# Design review: a minibinder against a Geothrix disks large-associated family protein

## The starting interface

The starting design is an 80-residue minibinder that lays two helices and their connecting loop across the strands and loops of a disks large-associated family protein from Geothrix. The target sequence may be one domain of that protein. All structures and binding outcomes here are computer predictions, not measurements.

Target: MRAMWNATKPPLEWVDPMVRVPKYELHAGDEVLARLSLEPLCRTFATVETAEGRWTFKQTGILATLVHIREAGAGQDLAVFHPGFLGRGLLRFCDGETFQWRRAHHNGGWSFRDKDGRVLLTLRLEPSPPGEPWPRRTRAEVDITAEGRPNPRTPLLTAVGWFLMLLHPL

Starting design: MSELLKKYKNKFVSALDDMLDWIKTYGFDNDEARILYNFAKEDFEELLELLEDEPSEEDKEEMKKELDKYMKKFKKYYEN

Predicted complex (target, then binder):
């Protein structure tokens, strides 16, 4: 998502452009920066497409809480998300790089932070726009901080955060 | 202790056991273990807030003792 690094455009948003289809897009105004698609009816498997890469997210097992993140077509994990009891958790990359998924202090959203606790990005659910008579659309505002913009993992974290909120939007 | 409180306590303890297993299984360093320790502390505080009925002082103390047992296990990993 190279446009995201240099953008002076409106805030980023995850949107559901089609009702009852589990396909989501990350928008900056009219520009589409990413697509995330959930496996129909199971929602424990996602595919993600961005300019920066293509990934799969899979929540595993019958009682498993882990989310496995892979490059598309890869047989090995790039990262694993280890959730806590109340939705927060630790995202650990195979190279040892670590991020925290936590509630944001303001606005009731969720954030990815680095190992030192610096906020890289925040996602916050929004109500559906007025005048849409269809079932609720799922939308989230994404705010990428000055610390998050230069981080090469930020495109992936933006998508992982959305997947986590779609699974369990506590 | 009420049945609802027992249910939440059991789920909470199971999550703490999972966190300790992950430290061992994935080879987390001291900083990562400290992060999981802080998650457990925050989860405990939030669990108490989720209870609609205020727990008795005896029940709060029992849960605090259980949490303290797990906090000592976490400290071994992040203090070393």

Binder residues K11, F12, A15, D43 and L47 surround the target's loop residue F85. Binder W22, Y26 and F28 gather at target H82, while helix 2 crosses target L90 and pairs acidic side chains with target arginines.

Every substitution is in the binder. Each mutant is compared with the parent sequence, the best design so far, and its substitutions are carried forward only where stated.

## Around the target's F85 loop

The first mutant combines F to W at position 39, E to D at 42 and L to Y at 47. Computed binding is far weaker. In the parent sequence, F39 rests on target R88, G89, L90 and R102, E42 forms salt bridges with both arginines, and L47 meets target F85. The mutant cannot be placed reliably. Larger rings and a shorter acid could each spoil the fit.

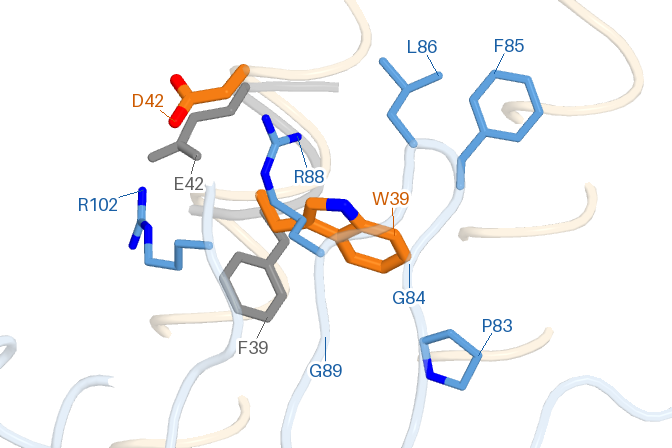
F to W at 39 and E to D at 42 are overlaid on the parent pose near target R88 and R102, with old side chains gray, new ones orange and target residues blue. Dashes in these pictures mark polar contacts in a single prediction; the description keeps to bonds found in a majority of the models.

With F to I at position 12 and F to V at 39, the binder is predicted to grip far worse. Branched side chains replace the rings that meet target F85 and the patch around target G89. No dependable pose emerges, and either loss could be responsible.

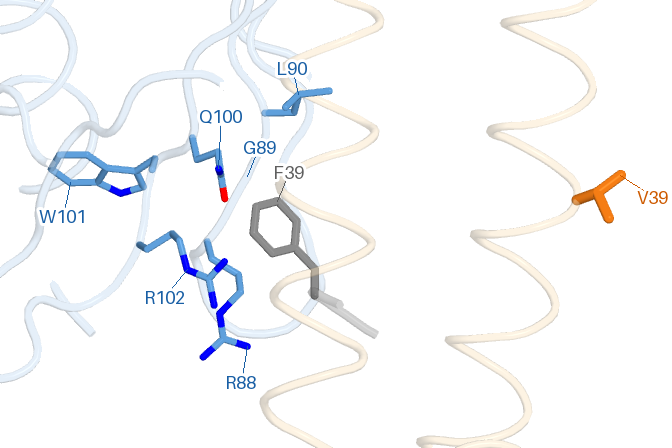
F to V at 39 is overlaid on the parent pose beside target R88, G89 and L90.

As a result of D to T at position 43, predicted affinity decreases sharply. Binder D43, on helix 2, hydrogen-bonds to the backbone of target F85 and forms a salt bridge with target R88. The mutant's placement is uncertain, plausibly because neutral threonine cannot do both jobs.

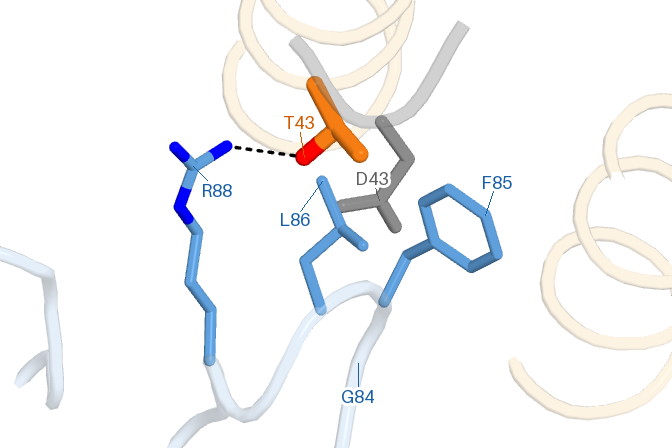
D to T at 43 appears with target F85, L86 and R88.

The binder bearing A to S at position 15 is expected to stick far better than the parent sequence, and it becomes the new parent. Both side chains lie against target F85 from helix 1. Serine adds a hydroxyl with little extra bulk, but the unchanged contact does not explain the gain.

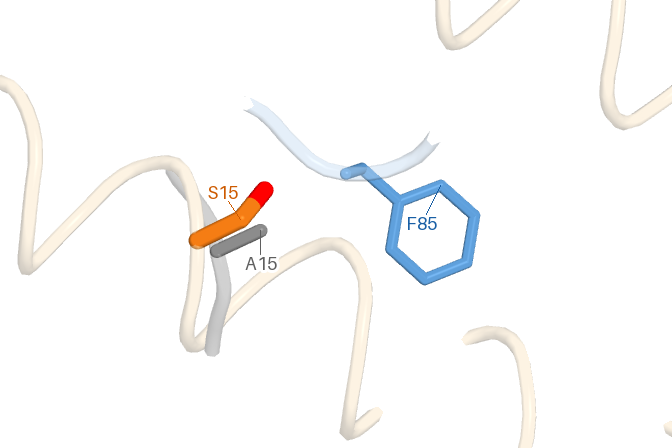
A to S at 15 appears beside target F85.

Pairing Y to W at position 8 with F to D at 39 pushes modelled binding steeply downward. Binder Y8 only grazes target F85, whereas F39 covers a broad patch. Losing that cover seems the likelier cause, despite the nearby target arginines, though there is no reliable pose to check.

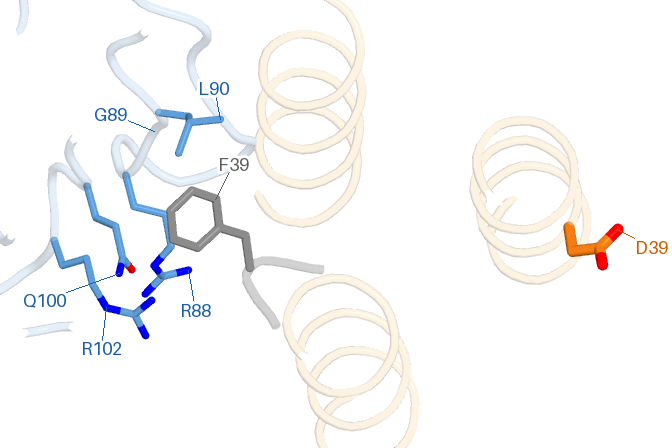
F to D at 39 is overlaid on the parent pose near target R88, L90 and R102.

## The target's H82 and L90 face

The mutant with K to Q at position 11, W to Y at 22 and D to E at 31 looks like a far worse binder in the prediction. Binder Q11 only brushes target F85 and L86. Y22 gains a hydrogen bond to the backbone of target P83 but leaves target L66, which binder Y26 now meets. E31 approaches the like charge of target D116, and binder D29 loses its salt bridge to target K115. Repulsion and looser packing may both contribute.

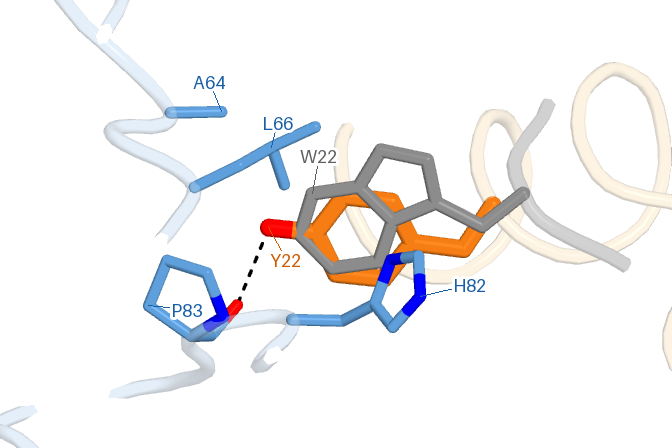
W to Y at 22 appears with target L66, H82 and P83.

For D to N at position 18 with L to F at 36, computed binding is tighter, and both are carried forward. Binder D18 has no steady contact, while N18 skims target L63 and A64. F36 keeps leucine's contact with target L90 and also reaches H82. The ring probably fills the space better, although neither substitution is tested alone.

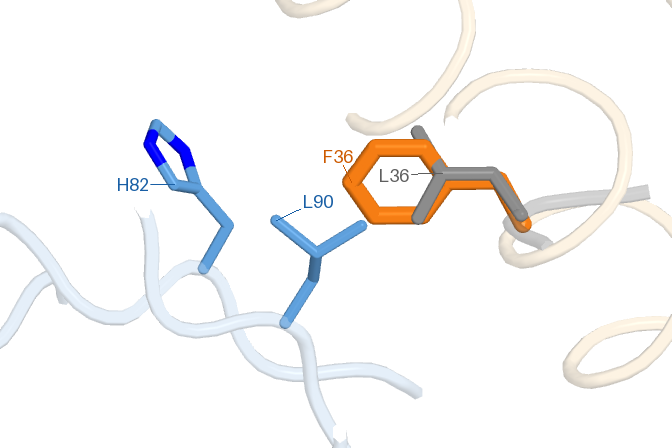
L to F at 36 appears with target H82 and L90.

With N to K at position 18, Y to N at 26 and F to E at 39, the predicted grip is far worse. Polar groups replace the rings lying on target H82 and L90, and the complex is no longer well defined. Lost aromatic packing is a reasonable suspect.

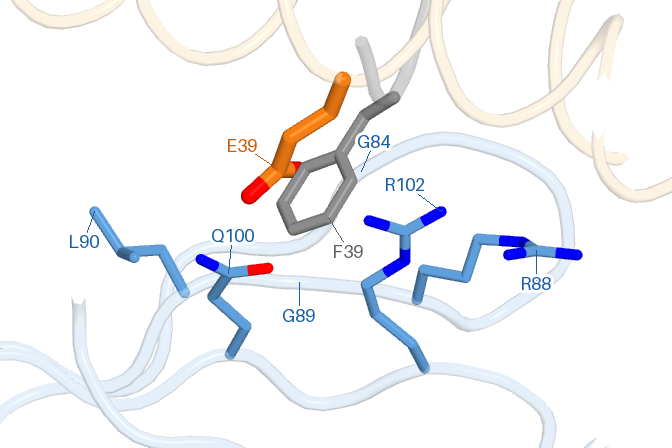
F to E at 39 appears with target R88, L90 and R102.

After W to L at position 22 and I to Y at 35, modelled affinity decreases greatly. Binder W22 spans target A64, L66, H82 and P83, and I35 fits against target L90 and Q100. Leucine may be too small and tyrosine too large, but no trustworthy pose confirms either.

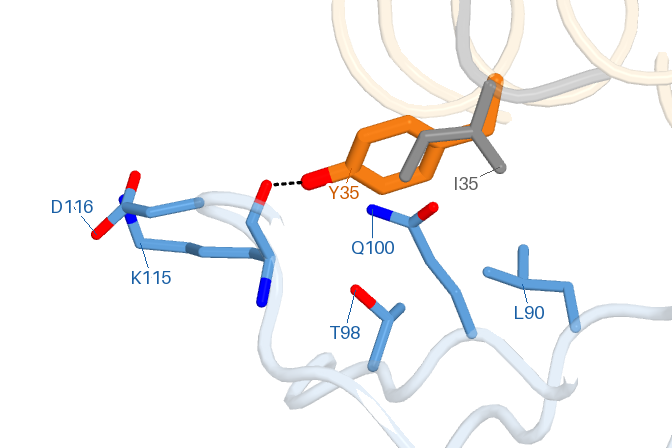
I to Y at 35 appears with target L90, T98 and Q100.

The binder bearing F to D at position 28, F to K at 36 and N to D at 38 is predicted to stick far worse. Both phenylalanines touch target H82 and L90, while binder N38 has no lasting contact. The mutant finds no clear placement, perhaps because charges are costly to bury there.

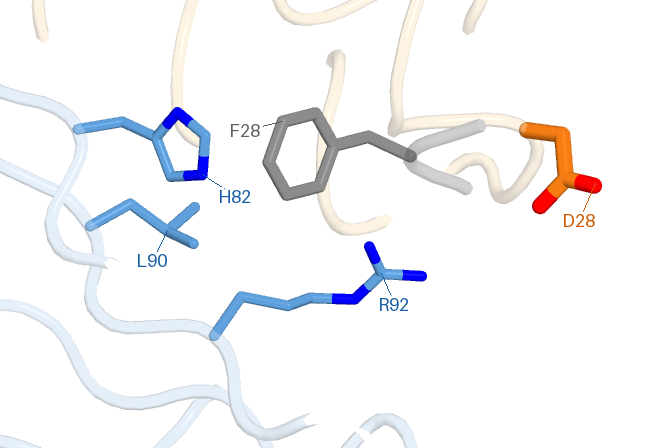
F to D at 28 is overlaid on the parent pose near target H82, L90 and R92.

## The target's loop backbone and the binder's turn

Together, Y to F at position 26, N to K at 30 and D to N at 43 push predicted binding far downward. Binder F26 preserves tyrosine's contacts, and position 30 stays clear of the target. N43 trades the salt bridge with target R88 for a hydrogen bond, and bonds to the backbone of target G84 instead of F85 and L86. Binder F36 also loses target H82, and L47 loses target F85. The missing charge is a likely contributor.

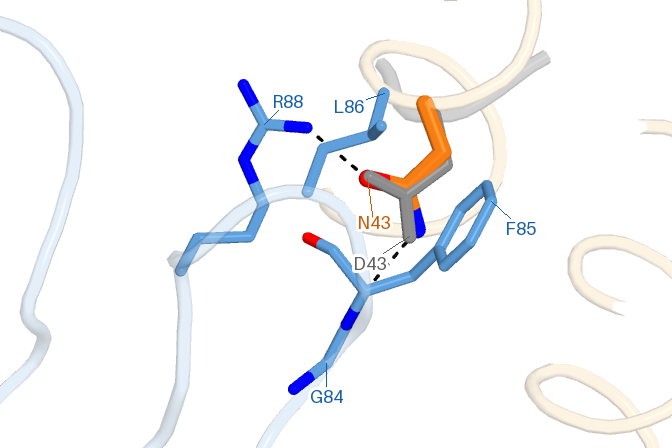
D to N at 43 appears with target G84, F85, L86 and R88.

The mutant with T to S at position 25, G to N at 27 and S to T at 56 looks like a better binder as modelled, and becomes the parent sequence. Position 27 grazes target R92 before and after, and the others make no steady contact. Elsewhere, binder S15 gains a hydrogen bond to the backbone of target F85, and M19 meets target G84. This suggests an indirect adjustment that cannot be assigned to one substitution.

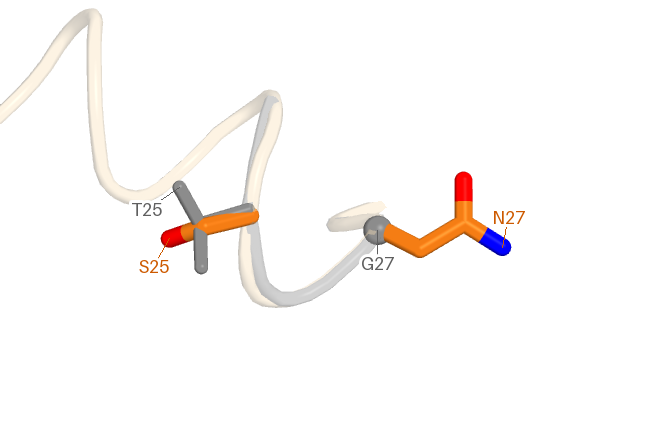
G to N at 27 and T to S at 25 appear with no target residue close enough to draw.

For Y to E at position 8, F to D at 28 and F to Q at 39, computed binding is far weaker. The mutant gives up rings that contact target L90, along with the tyrosine skimming target F85. Its pose is uncertain, and reduced nonpolar contact may be why.

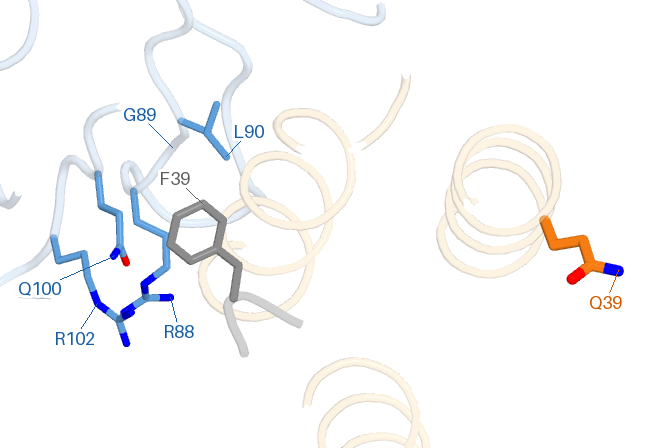
F to Q at 39 is overlaid on the parent pose beside target R88, G89 and L90.

With Y to F at position 26, N to H at 27 and F to K at 39, the binder is expected to grip far worse. Positions 26 and 27 adjoin target R92 in the parent sequence. Lysine at 39 would put positive charge near target R88 and R102, a plausible penalty, though no credible pose shows it.

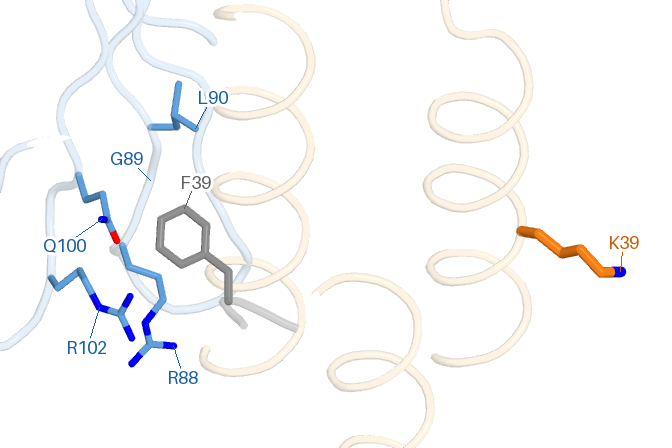
F to K at 39 is overlaid on the parent pose near target R88 and R102.

As a result of D to W at position 43, predicted affinity decreases steeply. Tryptophan lies against target F85 and L86 but loses aspartate's backbone hydrogen bonds and salt bridge. Binder S15 also loses its hydrogen bond, and F28 and F36 lose some packing. Bulk apparently cannot replace this polar anchor.

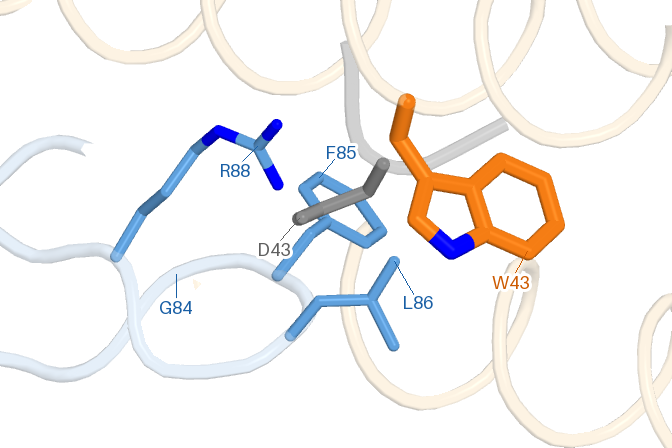
D to W at 43 appears with target F85, L86 and R88.

## Helix 2 across the target's strands

The binder bearing I to Q at position 35 is predicted to stick far worse than the parent sequence. Isoleucine sits against target L90 and Q100, while the glutamine mutant has no settled placement. The site seems to favor a compact, nonpolar side chain.

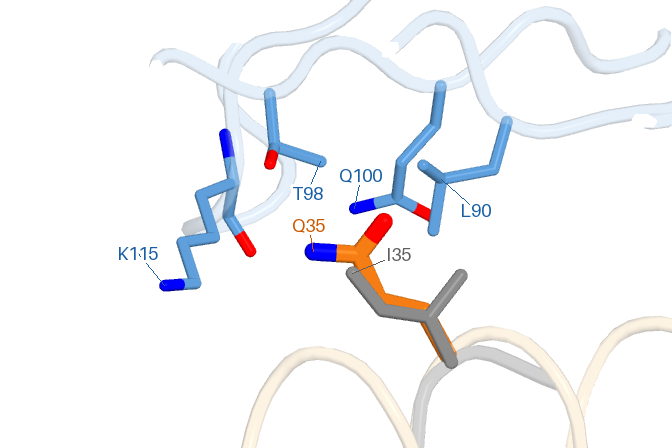
I to Q at 35 is overlaid on the parent pose near target L90 and Q100.

Combining W to S at position 22 with E to W at 32 pushes computed binding strongly downward. Binder S22 hydrogen-bonds to target H82 but no longer reaches A64, L66 or P83. W32 spreads over the strands without glutamate's salt bridge to target R92 or hydrogen bond to T98. Binder Y26 also loses its backbone hydrogen bond to R92. Either substitution could account for the drop.

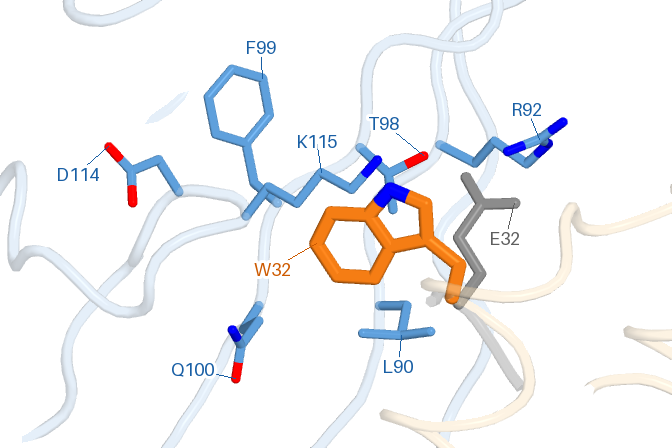
E to W at 32 appears with target L90, R92, T98 and K115.

The mutant with only F to Q at position 39 looks like a far worse binder in the prediction. It cannot be positioned with confidence. Because this substitution stands alone, it supports the inference that phenylalanine's flat face matters over target G89 and the neighboring R88, L90 and R102.

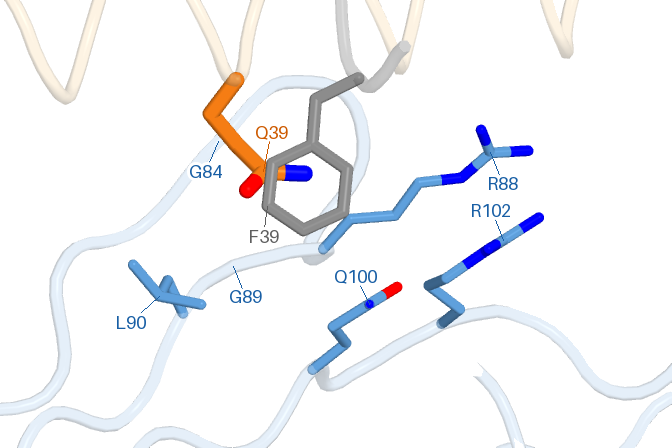
F to Q at 39 appears with target R88, G89, L90 and R102.

## The whole interface

The best design carries A to S at position 15, D to N at 18, T to S at 25, G to N at 27, L to F at 36 and S to T at 56. Its interface is confidently modelled, and its predicted binding is far better than the starting design's.

Final design: MSELLKKYKNKFVSSLDNMLDWIKSYNFDNDEARIFYNFAKEDFEELLELLEDEPTEEDKEEMKKELDKYMKKFKKYYEN

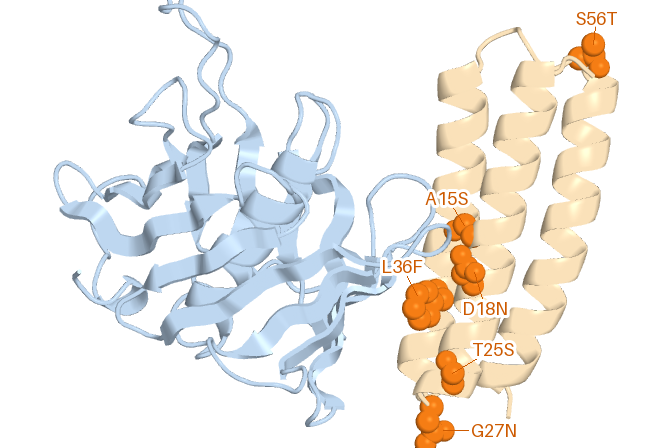
The final complex shows the target in pale blue, the binder in pale orange and side chains that differ from the start as orange spheres.

Single substitutions give the firmest guidance. The predictions favor a binder with a small hydroxyl-bearing S15 beside target F85, a nonpolar I35 against target L90, an aromatic F39 over target G89, and an acidic D43 joining the target's loop backbone to R88.

Contacts and combined substitutions suggest, less firmly, keeping binder rings at 22, 26, 28 and 36 around target H82, and acids at 32, 42 and 46 facing the target's arginines. The predictions argue against neutral or bulky replacements at 43, polar or charged groups in the hydrophobic patch over target L90, and possibly a longer acid at 31 near target D116.